Varying a nanobody against a VOC domain-containing protein

The target was a VOC domain-containing protein from Apiospora: MSSSSGNSSSSIAKVRSLDHLVLTVQNLQASVRFYESVLGMRHTTFSSGEGDSKTERHALVFGNQKINLHVKGREFEPKARRAQPGSADLCFLVDEDVEMVAARLRNQRADVEALEGGGVVDRTGARSKLRSVYVRDPDGNLVELSNEVGDSEMGGIKDVPGMEEVPVNPS

The starting nanobody, numbered sequentially like the target, was: QVQLVESGGGLVQPGRSLRLSCAASGYTLRGKIGAWYRQAPGKQRELVASIGRVGSIYYADSVKGRFTISRDNGKNTVYLQMNSLKPEDTAVYYCNVGAGRYWGQGTQVTVSS

Folding the sequences together gives this model.
Amino acid sequence: MSSSSGNSSSSIAKVRSLDHLVLTVQNLQASVRFYESVLGMRHTTFSSGEGDSKTERHALVFGNQKINLHVKGREFEPKARRAQPGSADLCFLVDEDVEMVAARLRNQRADVEALEGGGVVDRTGARSKLRSVYVRDPDGNLVELSNEVGDSEMGGIKDVPGMEEVPVNPS
Amino acid sequence: QVQLVESGGGLVQPGRSLRLSCAASGYTLRGKIGAWYRQAPGKQRELVASIGRVGSIYYADSVKGRFTISRDNGKNTVYLQMNSLKPEDTAVYYCNVGAGRYWGQGTQVTVSS
């Protein structure tokens, strides 16, 4: 076996995938109602701990993934150093045409805060351009609901090294 | 190269039916979003019906109960069955696939007595 003495550094680990994330929420039931009715996620509960001191825990399940919910001030350790409601910016791919999603929001859920007047906008996604509708959840998290332009088969993330994107100027 | 060909439009009397077809080539419709839009003169294009990746279906309120969207994977075609047609349904109908990327040239539907 030959060895390489190149100058390139190697990482400590190579991440394969994101397994889950945690949202800190101010009001558990408000968040559950939002994610169930707007995004179609399923709320699940389970117990942890021993005997009569078991602690109820909460998650939102969608597809083959989940998001754990922690209530502000009652988070489980270890936790994010600044675990606070409203700090997340999330993008979800949806089954439906986002034009239909936008129409349903305007007609059936006008109470949900939507950005850009509830319109569909163009964005850049992980594998392609996106068409997106933006809303806020009960804690003010930014929630993007998107279709991938071209609607390609889901085979995995494209490995196109060096692909240049147009610079974004945050406001 | 993706091509969408709409057919089945025409002039019909109120209360009659038409079936629109959107045949795709260069793009496989199985498991994909398909949609029908329409545009009347001087109006914005509007979504009429869509069928999602796993088969969820949406209809605009103005056509719910009268129109049916479907997908035939064997013929690589999206259909819009339009029953109980009204003068208000008069428009050019456009097939859309690829979540906004690919559009047909349009087929005219005119409903008048």

None of these binders was made or tested; all structures and binding effects are computed predictions.

The first variant combined two replacements, K32->H in CDR1 and G98->Y in CDR3. Neither old residue had known partners, because the template (the best design so far, here the starting nanobody) could not be placed reliably on the target. With both replacements, the complex was predicted to be less stable. Its placement was also uncertain, and neither change could be singled out.

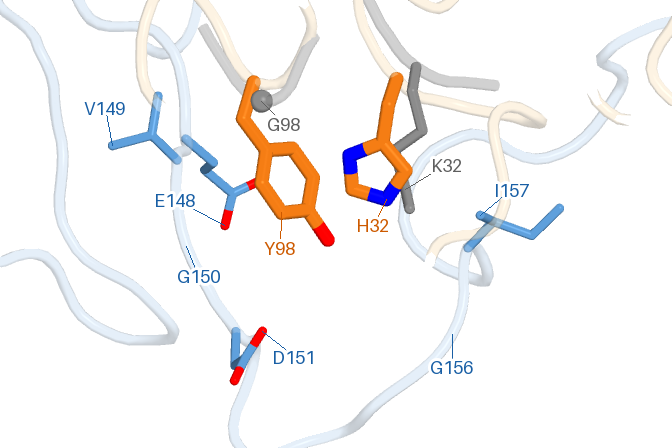
G98->Y and K32->H near target E148 to D151, with the old binder laid onto the new pose, old side chains gray, new ones orange and target residues blue. Here and below, any dashes link polar atoms that lie close in one sampled model; the text follows the consensus of the predictions, so the two can differ.

G98->H changed the CDR3 glycine alone, giving it an imidazole ring. The predicted effect was unfavorable. No dependable contacts emerged to say why.

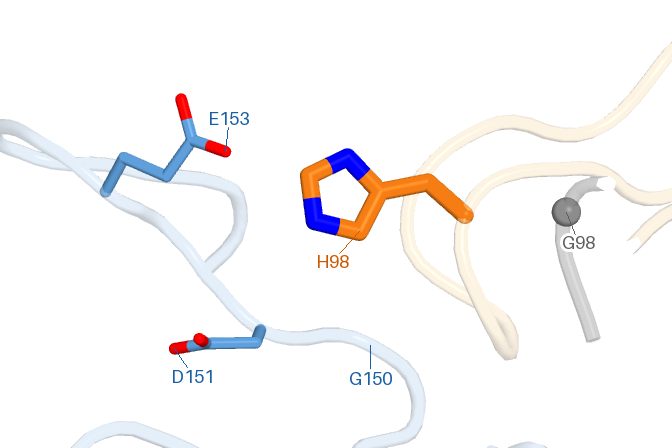
G98->H with target G150, D151 and E153.

G98->K put a flexible, positively charged side chain there instead. The modelled grip was looser than the template's. The binding position remained unresolved, even with a charge that might be expected to suit this acidic target.

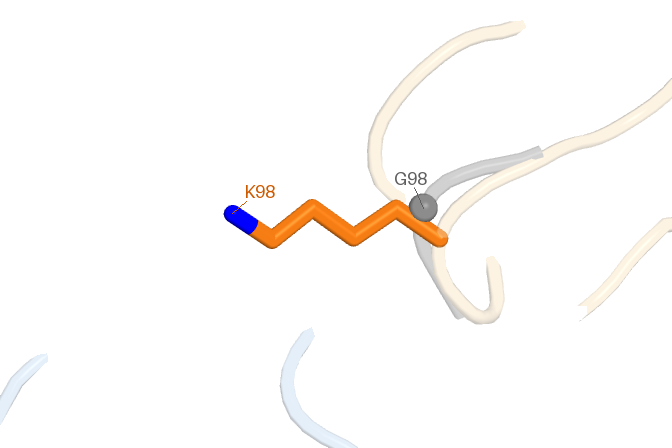
G98->K, with the old binder laid onto the new pose and no target residue close enough to draw.

Y27->N exchanged a CDR1 tyrosine, with no established contacts, for a small amide. Of the two designs, the template was the better predicted binder. Neither docked convincingly, so the cause was unclear.

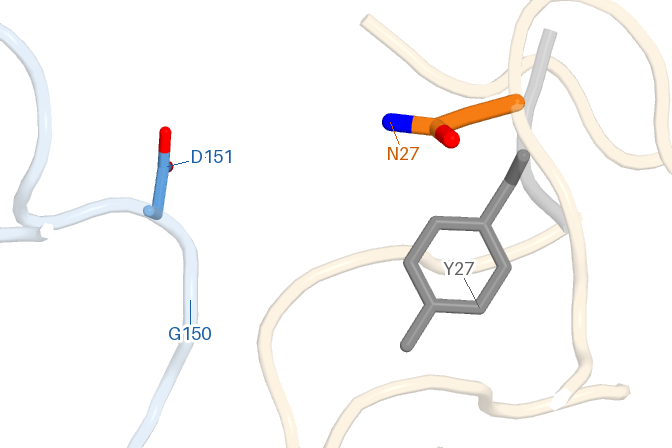
Y27->N with target G150 and D151.

R53->K kept the positive charge of a CDR2 arginine whose partners were likewise unknown. Carrying it, the nanobody was predicted to bind worse. There was no trustworthy interface to inspect, although lysine generally offers fewer hydrogen bonds than arginine.

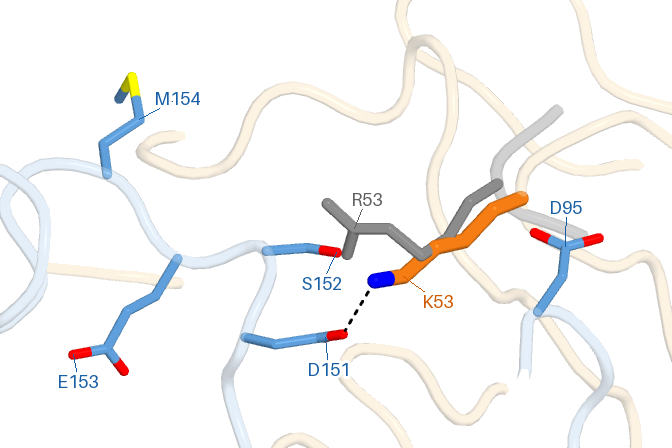
R53->K with target D95 and D151 to M154.

G98->W gave the CDR3 glycine the largest side chain available. Predicted affinity fell, and the placement stayed uncertain. Every replacement tried here had now lost ground, suggesting that the loop needed glycine's small size or backbone freedom.

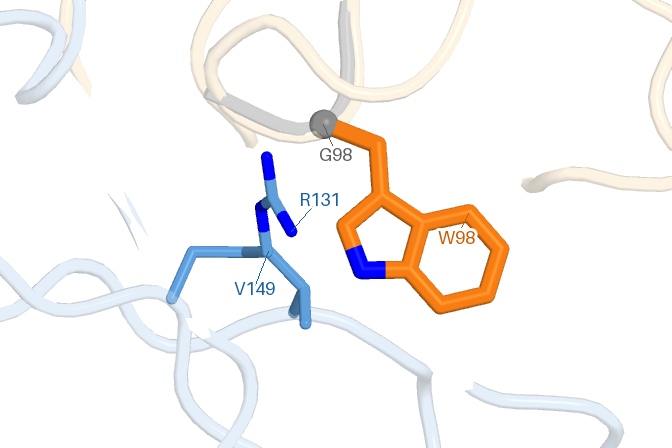
G98->W with target R131 and V149, the old binder laid onto the new pose.

I33->R swapped a hydrophobic CDR1 residue, without assigned contacts, for a long, charged one. The complex was computed to be less stable. No reliable binding position appeared that could explain the loss.

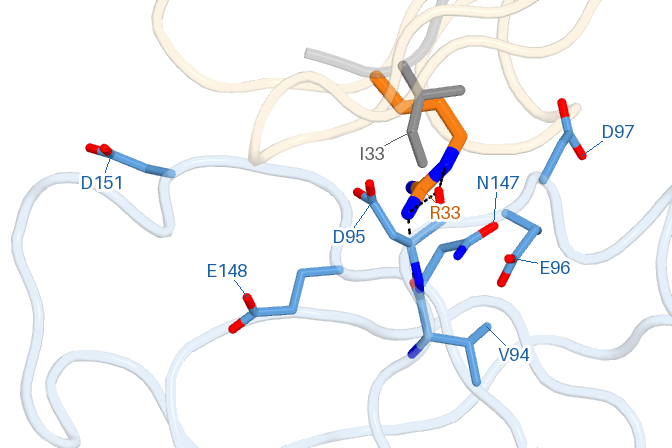
I33->R with target V94 to D97, N147, E148 and D151.

S56->Y put an aromatic ring on a CDR2 serine with no known partner. The change was predicted to be unfavorable, again without a credible interface to interpret.

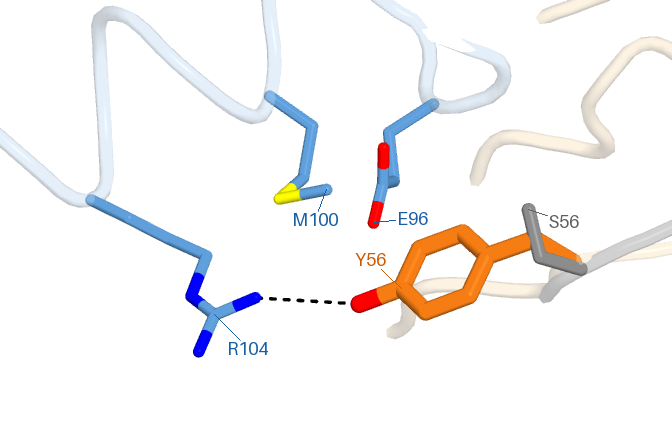
S56->Y with target E96, M100 and R104, the old binder laid onto the new pose.

G100->W replaced another CDR3 glycine, also without established contacts. The predicted grip was far tighter. The nanobody now had a defined position, with W100 resting against the target's E99, R131 and V168. A broad indole ring can cover the aliphatic parts of long charged side chains and stack on arginine, so it probably supplied a missing anchor. This variant became the template.

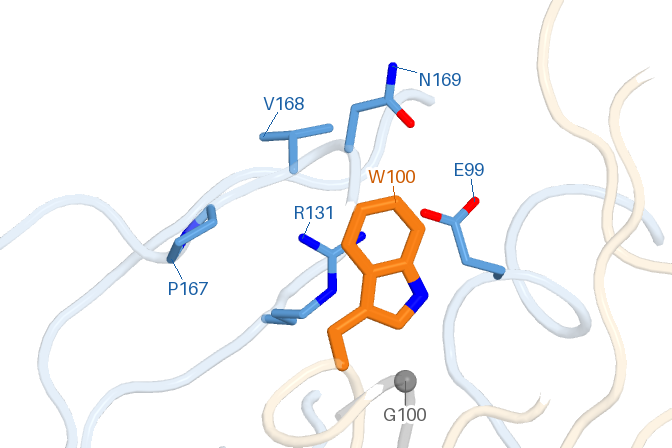
G100->W with target E99, R131 and P167 to N169.

S50->A removed the hydroxyl from a CDR2 serine that only grazed the target's D97 and M100. The template was predicted to be the better binder by far. The variant lost its defined position, more than such light contacts could explain; perhaps the hydroxyl helped to hold the binding surface in shape.

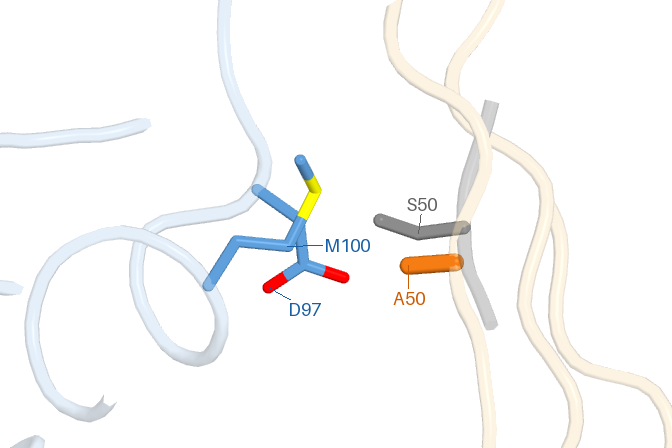
S50->A with target D97 and M100.

Y27->T came together with I57->D. The tyrosine had hydrogen-bonded to the backbone of target G150, while the CDR2 isoleucine brushed target R104. Carrying both, the nanobody was predicted to bind far worse and could no longer be placed. Threonine may have been too short to reach G150, consistent with the earlier setback for asparagine, but the aspartate could also have been responsible.

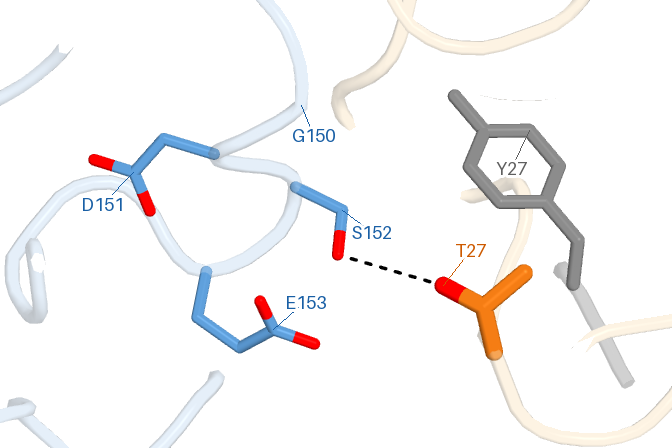
Y27->T with target G150 to E153.

I33->P altered a residue that lay against target D97 and hydrogen-bonded through its backbone to target D151. Predicted affinity dropped sharply, and the docking became unreliable. Proline has a different shape, restricts the backbone and lacks an amide hydrogen, any of which could have disturbed the fit.

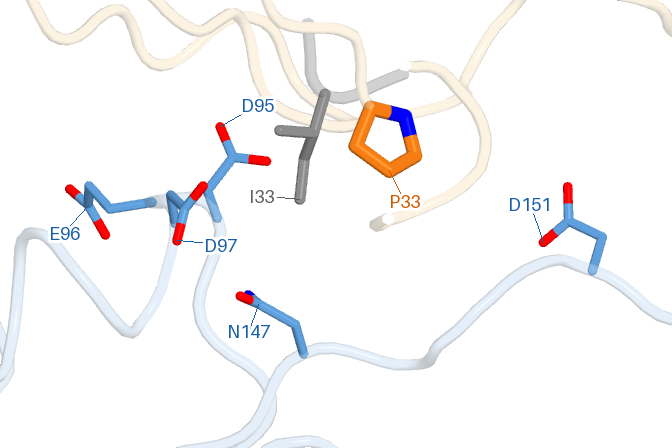
I33->P with target D95 to D97, N147 and D151.

V54->S changed a CDR2 valine that sat against D95, in a target loop. The modelled complex was more stable. S54 hydrogen-bonded to D95, and the nanobody's K32 gained a contact with target S152. A hydroxyl probably suited the carboxylate better than valine's methyl groups had. The replacement joined W100 in the template.

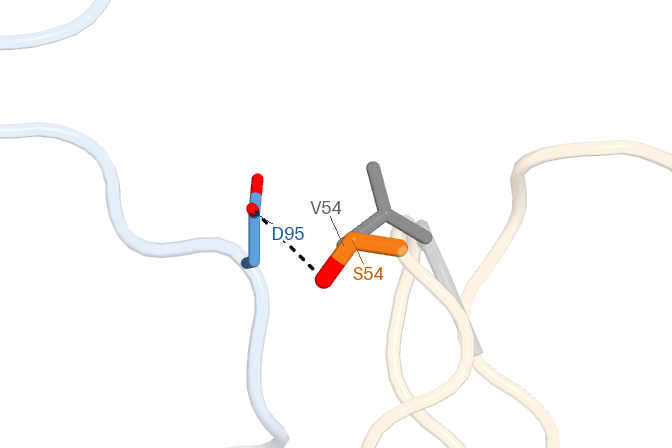
V54->S with target D95.

R53->Q was paired with I57->W. The arginine had formed a salt bridge with target D151 and leaned on target D95, sharing a backbone hydrogen bond with it; the isoleucine only skimmed target R104. The predicted effect was strongly unfavorable, leaving no dependable placement. Neutral glutamine cannot form that salt bridge, and the earlier lysine result also hinted that arginine itself mattered, but the bulky tryptophan could not be ruled out.

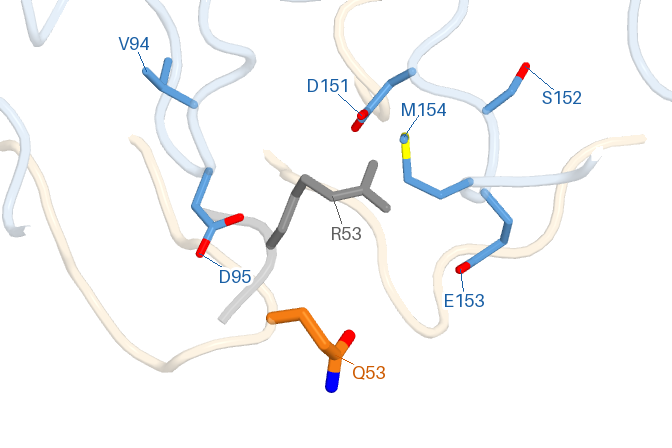
R53->Q with target V94, D95 and D151 to M154, the variant laid onto the earlier design's pose.

I33->V trimmed one carbon from a residue now nestled against target D95, D97 and D151, with its backbone bond to D151 intact. The computed grip was far looser, and the binding position was lost. Since arginine, proline and even the closely related valine had all fared worse, the site seemed to need isoleucine's particular shape.

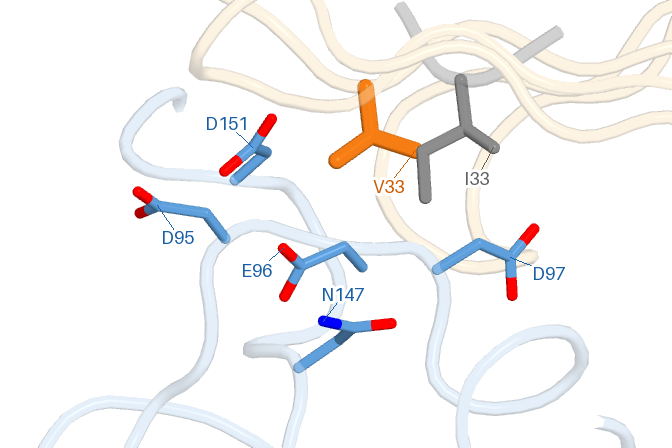
I33->V with target D95 to D97, N147 and D151.

I57->L moved the branch point of the side chain that brushed target R104. Neither variant nor template was the clearly better predicted binder. Leucine made the same faint contact, while the nanobody's K32 lost touch with target S152. This peripheral position apparently accepted either isomer, and the template stayed unchanged.

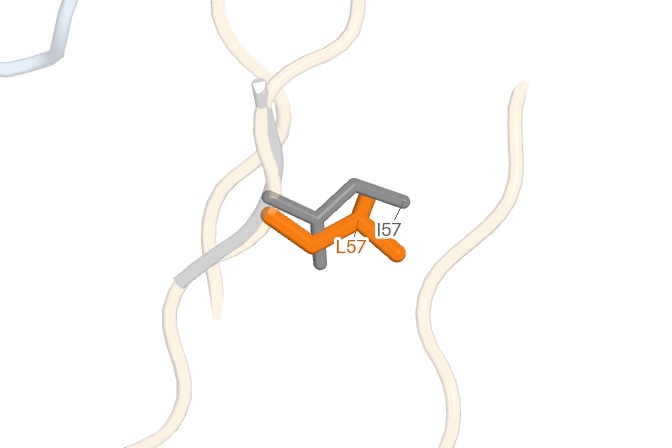
I57->L, with no target residue close enough to draw.

I57->L was then combined with Y59->D, which replaced a CDR2 tyrosine that had no consistent contact with the target. Carrying the pair, the nanobody was predicted to bind better. L57 still grazed target R104, the K32 contact with target S152 again disappeared, and D59 found no steady partner. Since leucine alone had been neutral, the gain probably came from the aspartate, at least alongside L57, though the contacts did not explain it. Both replacements entered the template.

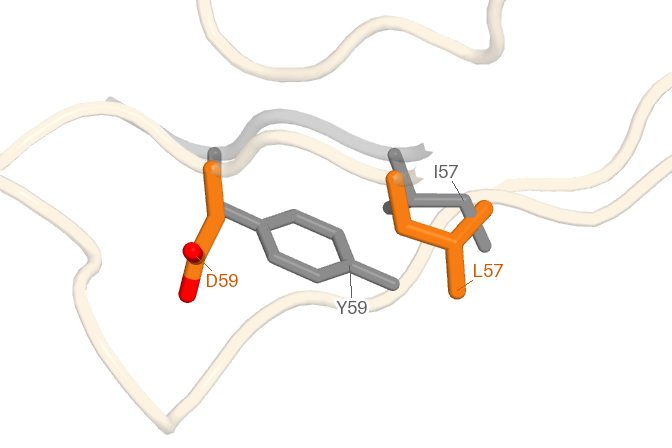
I57->L and Y59->D, with no target residue close enough to draw.

S56->E placed a negative charge on a serine that lightly touched target E96. Predicted affinity was essentially unchanged. E56 formed a salt bridge with target R104 but also sat near the like charge of E96, so attraction and repulsion may have cancelled. The template kept its serine.

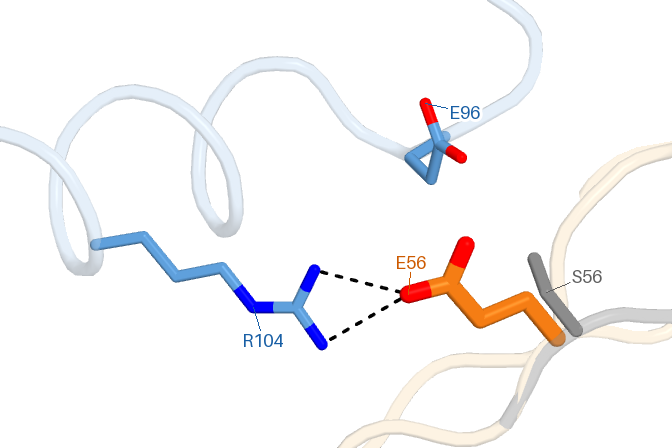
S56->E with target E96 and R104.

The best design overall carried G100->W, V54->S, I57->L and Y59->D. It had a confidently modelled interface and was predicted to bind far better than the starting nanobody.

Its sequence was: QVQLVESGGGLVQPGRSLRLSCAASGYTLRGKIGAWYRQAPGKQRELVASIGRSGSLYDADSVKGRFTISRDNGKNTVYLQMNSLKPEDTAVYYCNVGAWRYWGQGTQVTVSS

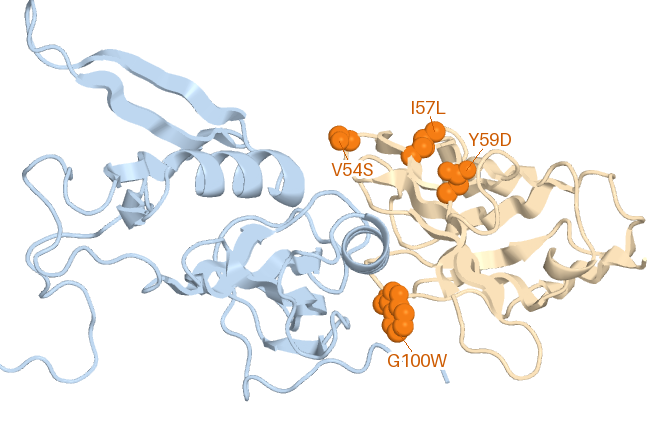
The final complex, with the target pale blue, the nanobody pale orange and side chains that differ from the start as orange spheres.

The predictions favor a large aromatic side chain at nanobody position 100, where tryptophan lay against R131 on a target strand. Across the target's acidic loops, D95 to D97 and G150 to E153, they favor isoleucine at 33 for its fit, arginine at 53 for its salt bridge to D151, and tyrosine at 27 for its hydrogen bond to G150. A small hydroxyl side chain was preferred at 54, where serine bonded to target D95 when introduced, and at 50. Glycine was preferred at 98, whose backbone bonded to that of target G150. Aspartate at 59 appeared helpful for reasons unknown.

Several nanobody residues that were never varied completed the modelled interface. Framework Y37 hydrogen-bonded to target D97; Y37, L47 and Y58 covered the target helix at E99, M100 and R104; and A99 and R101 met target N147, V149 and G150.

The predictions argue against adding a side chain at 98, reshaping I33, or assuming that conservative replacements at 33, 50 and 53 are safe. Charge matching alone was a poor guide: new positive residues at 33 and 98 hurt the starting design despite the acidic target, and a salt bridge formed beside a like charge brought no predicted gain.